Mutating an antibody Fv against a PilZ domain-containing protein

The target is a PilZ domain-containing protein from Nitrospirota, possibly a single domain of it. The binding site lies mostly on beta strands and mixes aromatic, aliphatic and charged side chains.

Target sequence: MELRKNLRFAVQLPLSFKGDKITGEGVVFNISLEGCGVVFNLSLEGSAVGSDTRIRPGTYFELCIQPYRQDLPIEVELAVVRWSEGREFGLEFIRIKAEDQDRLRRFVKTLEAGHGS

Starting Fv: VH: QVQLKESGPGLVAPSQSLSITCTVSGFSLTSRIVHWVRQPPGKGLEWLGMMFWKGYEFYNSALKSRLSISKDNSKSQVFLKMNSLQTDDTAMYYCASNSDETESLTGYWGQGTSVTVSS VL: DIVMTQSPSSLAMSVGQKVTMNCKSSQSLSDDGFDIYWLAWYQQKPGQSPKLLIYFASERESGVPDRFIGSGSGTDFTLTISSVEAEDLADYFCQQYYRIPYTFGGGTKVEIK

The predicted pose of the binder on its target:
């Protein structure tokens, strides 16, 4: 319910994520001011990675989202996994610096404006 | 072997400051979250705040103006400071770390340290 | 703040009986469209620290006996002890960890007759 207060936009953006035990890369497939959905690459790295490793709800990651090749990345200092199914998981942004929040807000506005009524 | 142990002053006068040290073992403070929780005598539990491995601090907004959490990774210690104590701050104070099953929830608790605020 | 309300405040049961206690949150503890509930149950025996029993409403923490069963969804949650044992004498607390500040219910005291 709360996640639906901000519109989610379909995208395809490179992402890297780094936690205490797991580091990985993937593609952001939707994004809002509050979070994003991610599909990750098959290979994960980290001290906790095993043959059956899964991204679990309640896991924290640092994120680096690349909106366009020429733009500065959007860095999220802390995000939490809210759901996970197969190779997809959803993140809520918990902590983000003002500069990165501004970049996120501007990026989302370009998505809103691109296909107005 | 995750273990946490609180050490505090026991008795504190009103209007003074409380300092409690949580000493951890069996994990690095650069890899886990430490929470602070208190329990007044005969009452329920109140979450005070948490310290992330990267040093990010989160506080219960009702107490934020009086609380600070800090840590020393090399000494394996997390510190709780609370200013302007009142008698209703009398409680058992616990530190706790995240469970092995999920990072967002406490699974290991210290034994607690009793703090009495009396005039 | 999300308010957590537990009932009953106390109960007494004989060894082998089924114990049921309830926890209600003032708002949903899940994201829309997902069956992940950010609710935990803790046991606190007399003179001891809390011990995590159940997380995500229904998942048992490692080492917790099978007789402890968490269930529920939305705003209504239940902890069941399927066949209570003498060692289950304790206070039981629910906690939400969906939104800061994390908040606890007032507890249910379980006594063994």
């Amino acid at each position: 319910m709360e996640l639906r207060k901000n519109l989610r936009f379909a995208v395809q953006l490179p992402l890297s994520f780094k936690g205490d035990k797991i580091t990985g890369e993937g593609v952001v497939f939707n994004i809002s001011l509050e979070g994003c959905g991610v599909v990750f690459n098959l290979s994960l790295e980290g001290s906790a990675v095993g043959s059956d490793t899964r991204i679990r709800p309640g896991t924290y990651f640092e994120l680096c989202i690349q909106p366009y090749r020429q733009d500065l990345p959007i860095e999220v200092e802390l995000a939490v996994v809210r759901w996970s199914e197969g190779r997809e998981f959803g993140l809520e942004f918990i902590r983000i610096k003002a500069e990165d929040q501004d970049r996120l807000r501007r990026f989302v506005k370009t998505l809103e404006a691109g296909h107005g009524s | 072997q995750v273990q946490l142990k609180e050490s505090g002053p026991g008795l504190v006068a009103p209007s003074q400051s409380l300092s409690i040290t949580c000493t951890v073992s069996g994990f690095s403070l650069t890899s886990r979250i430490v929470h602070w929780v208190r329990q007044p005598p005969g009452k329920g539990l109140e979450w005070l705040g948490m310290m992330f491995w990267k040093g990010y601090e989160f506080y219960n907004s009702a107490l934020k103006s009086r609380l600070s959490i800090s840590k020393d990774n090399s000494k394996s210690q997390v510190f709780l400071k609370m200013n302007s104590l009142q008698t209703d701050d009398t409680a058992m104070y616990y530190c706790a770390s995240n469970s092995d099953e999920t990072e967002s929830l406490t699974g290991y608790w210290g034994q607690g340290t009793s703090v009495t605020v009396s005039s | 703040d999300i308010v957590m309300t537990q009932s009953p405040s106390s109960l007494a049961m004989s060894v082998g009986q089924k114990v049921t206690m309830n926890c209600k949150s003032s708002q949903s503890l899940s994201d829309d469209g997902f069956d992940i509930y950010w609710l935990a149950w803790y046991q606190q025996k007399p003179g001891q620290s809390p011990k995590l029993l159940i997380y995500f409403a229904s998942e048992r923490e490692s080492g917790v006996p099978d007789r402890f069963i968490g269930s529920g969804s939305g705003t209504d949650f239940t902890l069941t002890i399927s066949s209570v044992e003498a060692e289950d004498l304790a206070d039981y607390f629910c906690q939400q960890y969906y939104r800061i500040p994390y908040t606890f219910g007032g507890g249910t005291k379980v006594e063994i007759k």

H: and L: mark the antibody's heavy and light chains, and residues without a prefix belong to the target. Numbering runs sequentially along each chain, not by an antibody scheme. Every structure and binding change here is a computational prediction, unconfirmed by measurement.

In the starting model, the heavy chain gathers around Y60 and L78, while the light chain covers P57, R82 and W83. Each trial is made on, and compared with, the working design, meaning the best one so far.

1. Q: Does the H:S104->Y variant gain or lose affinity for the target? A: It is predicted to lose a great deal, and is dropped. The serine in CDR-H3 rests against Y60, and with tyrosine the antibody can no longer be placed reliably on the target. A large ring probably has no room here.

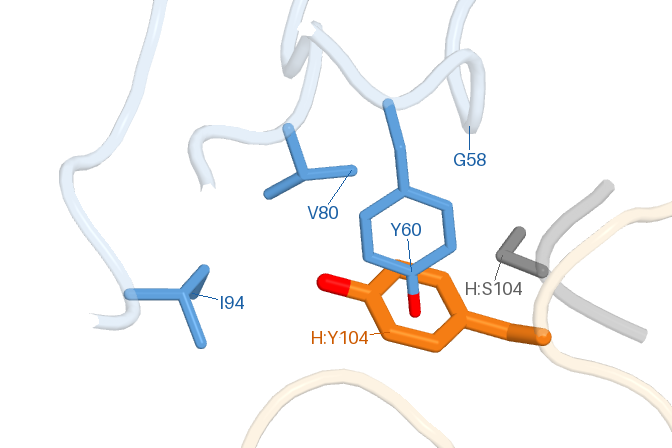
H:S104->Y is shown with the old side chain in gray, the new one in orange, and target residues G58, Y60, V80 and I94 in blue. Only one of the repeated predictions is pictured each time, with dashes for its possible hydrogen bonds; the text counts only contacts that most of the models share.

2. Q: Should H:F52->Y be avoided? A: Yes, predicted binding drops sharply, so phenylalanine stays. This CDR-H2 ring lies against Y60 and L78, whereas the tyrosine variant yields no trustworthy model of the complex. The only addition is a hydroxyl, which may be costly to bury in a snug, nonpolar spot.

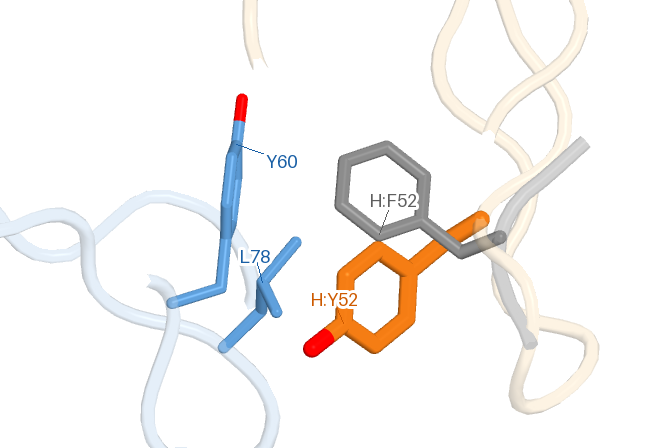
H:F52->Y is shown with target residues Y60 and L78.

3. Q: Can I order H:T30->W without worrying about losing binding? A: Yes, binding is expected to hold about steady, though the mutation is not kept. The CDR-H1 threonine only grazes D20, and tryptophan finds no lasting partner. The position seems too peripheral for extra bulk to matter.

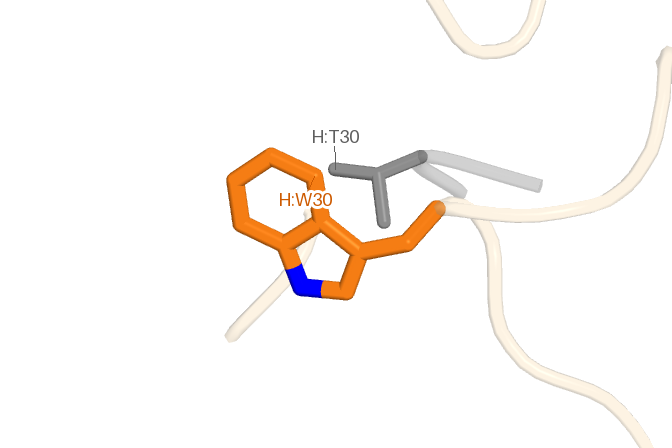
H:T30->W is shown, with no target residue near enough to draw.

4. Q: Should I prioritize L:I36->F when choosing which binders to make? A: No, predicted binding falls, and the working design is unchanged. In CDR-L1, isoleucine and phenylalanine alike sit against P57 and W83, so the contacts do not explain the loss. The larger, flat ring may simply fit less well.

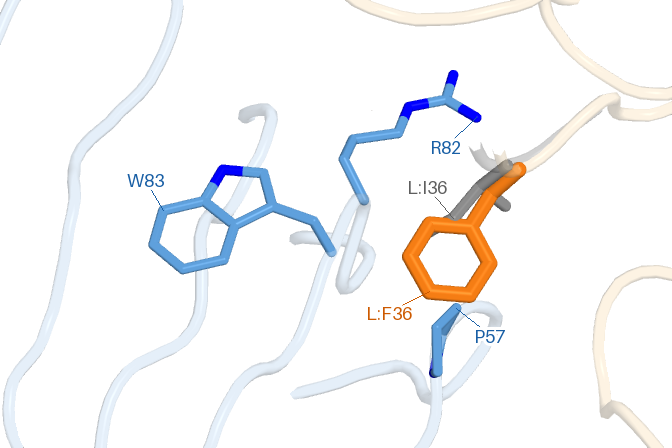
L:I36->F is shown with target residues P57, R82 and W83.

5. Q: Does H:F52->M raise or lower affinity? A: It lowers predicted affinity and is set aside. Methionine still meets Y60 and L78. Elsewhere, L:D31 comes against R82, and H:E101 loses its backbone hydrogen bond to R56. Together with the tyrosine result, this suggests that the position suits a side chain that is both rigid and wholly nonpolar.

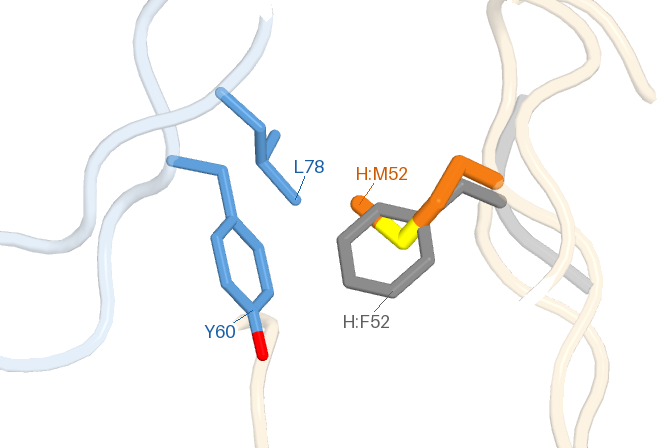
H:F52->M is shown with target residues Y60 and L78.

6. Q: Should H:S31->K be avoided? A: Not necessarily; it is predicted to be neutral, and serine stays. Where the CDR-H1 serine hardly reaches D20, lysine forms a salt bridge with it, and the like-charge approach of H:E103 to D20 disappears. That looks helpful, but a salt bridge at the rim may only repay the cost of shedding water.

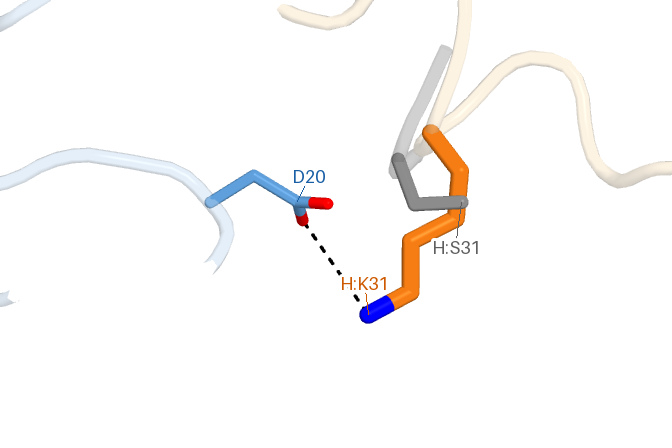
H:S31->K is shown with target residue D20.

7. Q: Can I order L:F34->Q without risking binding? A: Yes, binding is predicted to improve, and this becomes the working design. Glutamine in CDR-L1 lies against W83 as phenylalanine does, and nearby L:D31 now touches R82. A polar side chain may suit this spot better while still covering the tryptophan, or it may let the loop settle differently.

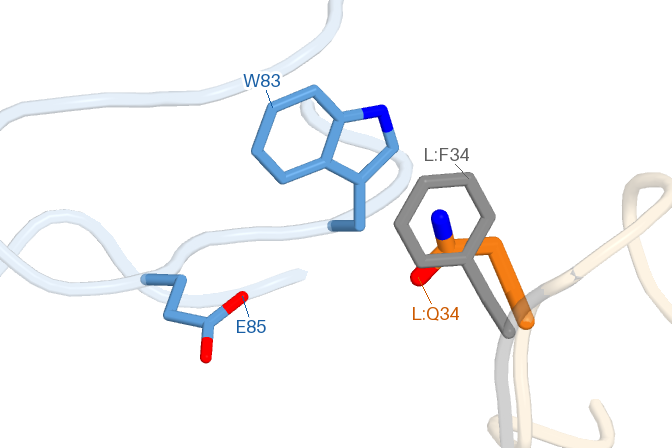
L:F34->Q is shown with target residues W83 and E85.

8. Q: Does L:I36->S deserve priority? A: No, computed binding falls, and the mutation is discarded. Isoleucine leans on P57 and W83, while serine keeps no stable contact with the target. Serine is probably too small and polar to cover these rings, although the phenylalanine result shows that size alone is not the answer.

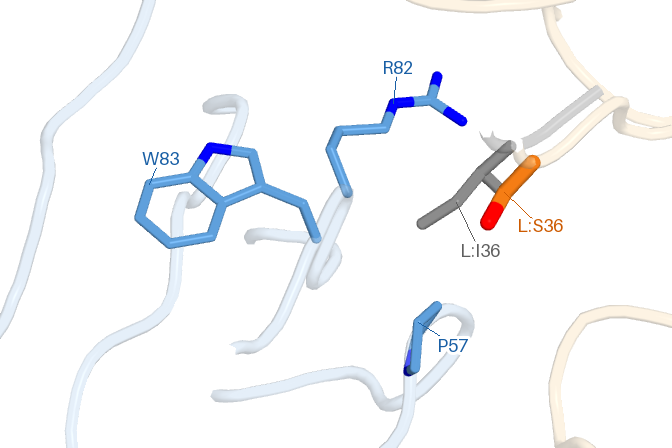
L:I36->S is shown with target residues P57, R82 and W83.

9. Q: Does the L:Q34->H/L:I36->T variant gain or lose affinity? A: It gains predicted affinity, and both mutations are carried forward. Histidine stays against W83 and adds hydrogen bonds to W83 and E85, while threonine keeps P57 but lets go of W83. H:S104 trades its Y60 contact for a hydrogen bond to the G58 backbone, and L:D31 reaches W83. Meanwhile, L:D35 nears the like-charged E85, and H:K54 stops packing against E62. The new hydrogen bonds plausibly outweigh the losses, but neither mutation can be credited alone.

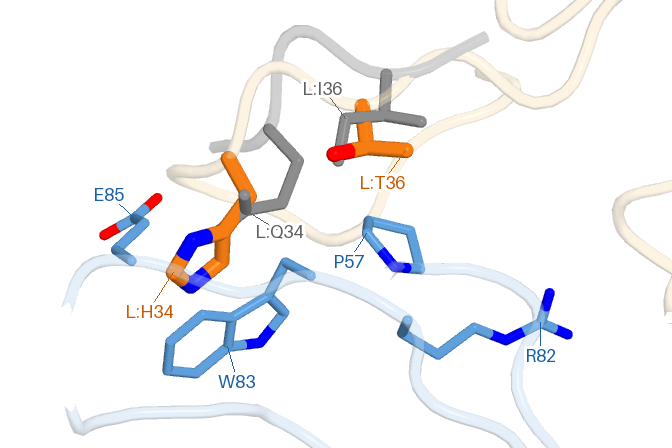
L:Q34->H/L:I36->T is shown with target residues P57, R82, W83 and E85.

10. Q: Should L:H34->D/L:R99->D be avoided? A: Yes, predicted binding drops steeply, and neither mutation is kept. The pair removes the histidine that bonds to W83 and E85, along with the CDR-L3 arginine that pairs with E92 beside the like-charged R82. No dependable bound arrangement emerges. The new carboxylates may be repelled by E85 and E92, but their effects cannot be separated.

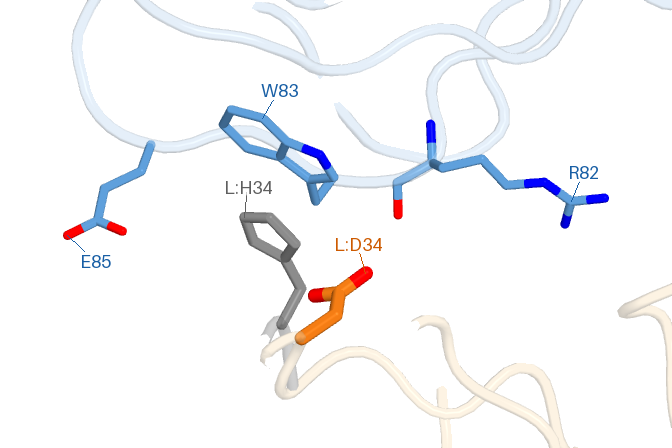
L:H34->D is shown with target residues R82, W83 and E85.

11. Q: Can I order H:Y56->N without worrying about losing binding? A: No, binding is expected to drop greatly, so tyrosine stays. In the working design this CDR-H2 ring spans E77, L78 and R95, while asparagine reaches only R95. The L:R99 salt bridge to E92 also goes, although L:D31 gains one with R82. A short amide probably cannot replace the broad surface of the ring.

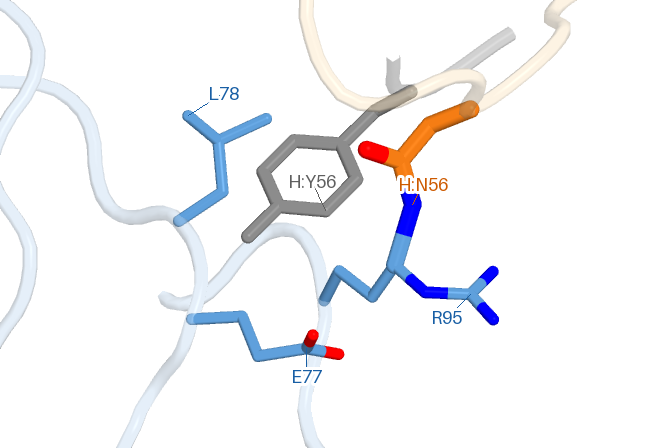
H:Y56->N is shown with target residues E77, L78 and R95.

12. Q: Should I prioritize H:D100->E? A: There is no particular reason to; predicted binding is about the same, and aspartate stays. Neither side chain makes a persistent contact with the target. Even in CDR-H3, lengthening an acid that has no partner across the interface appears to matter little.

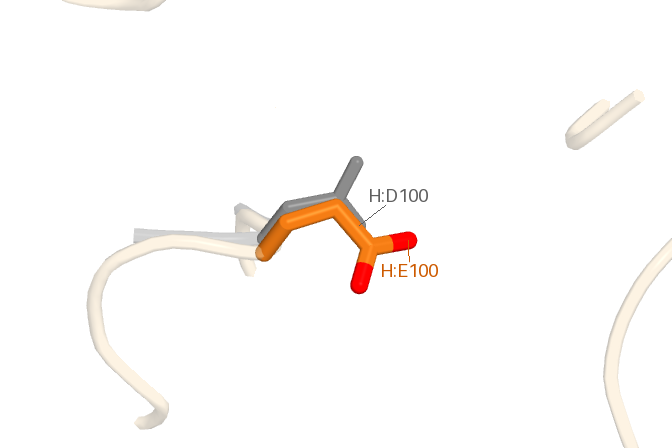
H:D100->E is shown, with no target residue near enough to draw.

13. Q: Does L:F56->I/L:Y102->V raise or lower affinity? A: It lowers modelled affinity, and the pair is dropped. The CDR-L2 phenylalanine rests on P57 and the CDR-L3 tyrosine just brushes Y60, but neither replacement stays in touch with the target. L:Y98 loses its backbone hydrogen bond to R82, and L:D31 leaves W83 and forms a salt bridge with R82. H:T102 gains a hydrogen bond to the P57 backbone and L:W38 reaches V81, apparently without compensating. Losing the ring on proline is a plausible cause, though neither mutation is tested alone.

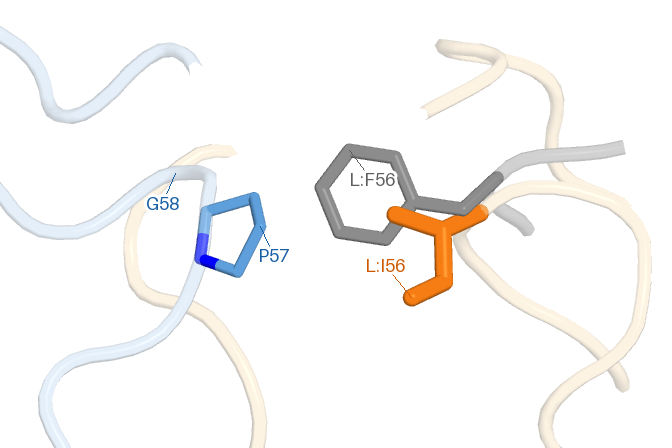
L:F56->I is shown with target residues P57 and G58.

14. Q: Should L:H34->Y be avoided? A: Yes, predicted binding falls by a wide margin, so histidine stays. Tyrosine still lies against W83 but lacks the hydrogen bonds to W83 and E85. L:D31 also loses W83, while H:S104 returns to Y60. Since glutamine outperforms phenylalanine here too, the position seems to favor a compact, uncharged hydrogen-bonding group over a six-membered ring.

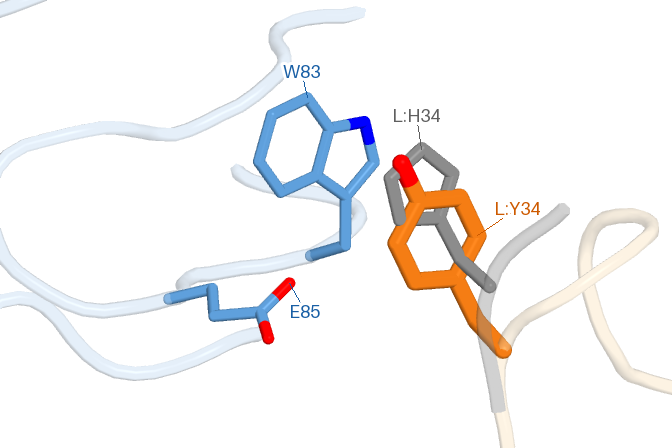
L:H34->Y is shown with target residues W83 and E85.

15. Q: Can I order L:R99->S without risking binding? A: Yes, binding is predicted to stay roughly level, and the working design keeps arginine. Serine gives up the salt bridge to E92 but also removes a positive charge from beside R82. L:D31 pairs with R82 and slips off W83. These gains and losses may cancel.

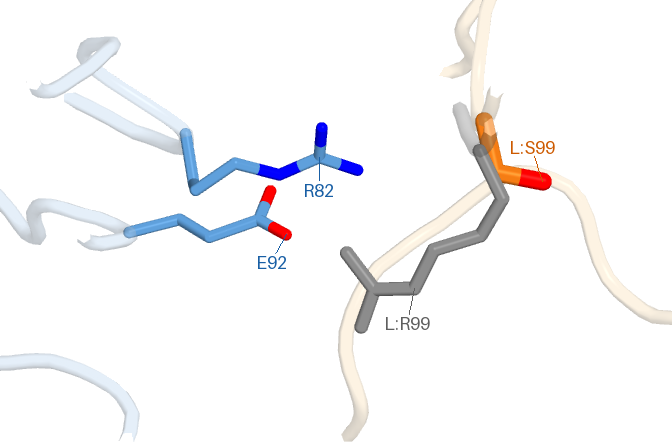
L:R99->S is shown with target residues R82 and E92.

16. Q: Should I prioritize L:D31->Y when choosing which binders to make? A: Yes, predicted binding rises, and the mutation joins the working design. In CDR-L1, tyrosine keeps the aspartate's contacts with R82 and W83, extends to E92 and hydrogen bonds to R8. L:H34 loses its hydrogen bond to E85, but the wider reach of the ring and its hydroxyl appears to be worth more.

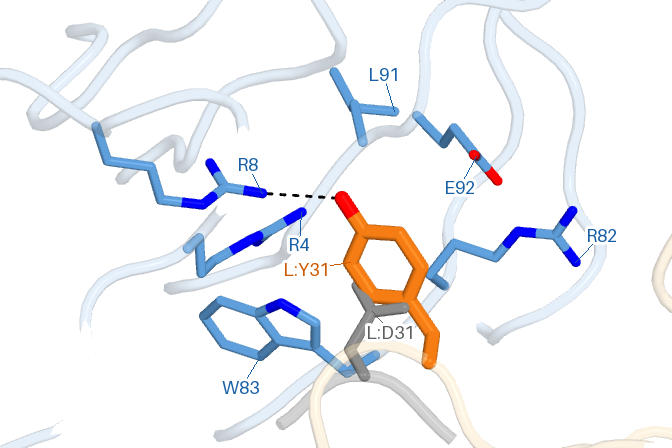
L:D31->Y is shown with target residues R4, R8, R82, W83, L91 and E92.

The best design overall carries L:D31->Y/L:F34->H/L:I36->T, all in CDR-L1. It is predicted to bind far better than the start, and its interface is modelled with confidence.

Final Fv: VH: QVQLKESGPGLVAPSQSLSITCTVSGFSLTSRIVHWVRQPPGKGLEWLGMMFWKGYEFYNSALKSRLSISKDNSKSQVFLKMNSLQTDDTAMYYCASNSDETESLTGYWGQGTSVTVSS VL: DIVMTQSPSSLAMSVGQKVTMNCKSSQSLSYDGHDTYWLAWYQQKPGQSPKLLIYFASERESGVPDRFIGSGSGTDFTLTISSVEAEDLADYFCQQYYRIPYTFGGGTKVEIK

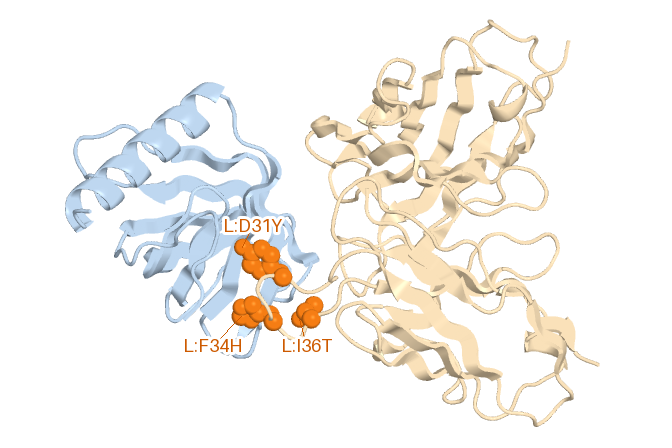
The whole final complex is shown with the target in pale blue, the binder in pale orange, and the side chains that differ from the start as orange spheres.

On the heavy chain, the predictions favor keeping the close fit around Y60 and L78: a nonpolar ring at H:52, a small residue at H:104, and a broad aromatic at H:56 against E77 and R95. H:I33, H:W53, H:F58 and H:E103 add packing, while H:K54 and H:E101 form salt bridges with E62 and R56, though none of these is varied.

On the light chain, they favor side chains that both pack and hydrogen bond around R82 and W83: tyrosine at L:31, and histidine at L:34 accompanied by threonine at L:36. The ring of L:F56 on P57 is probably worth keeping, and the untested L:W38 and L:Y98 stay against R82.

The predictions argue against tyrosine at H:104 or L:34, tyrosine or methionine at H:52, asparagine at H:56, phenylalanine or serine at L:36, and acids placed together at L:34 and L:99. The changes tried at H:30, H:31 and H:100, and serine at L:99, make little predicted difference, even where a salt bridge is gained or lost.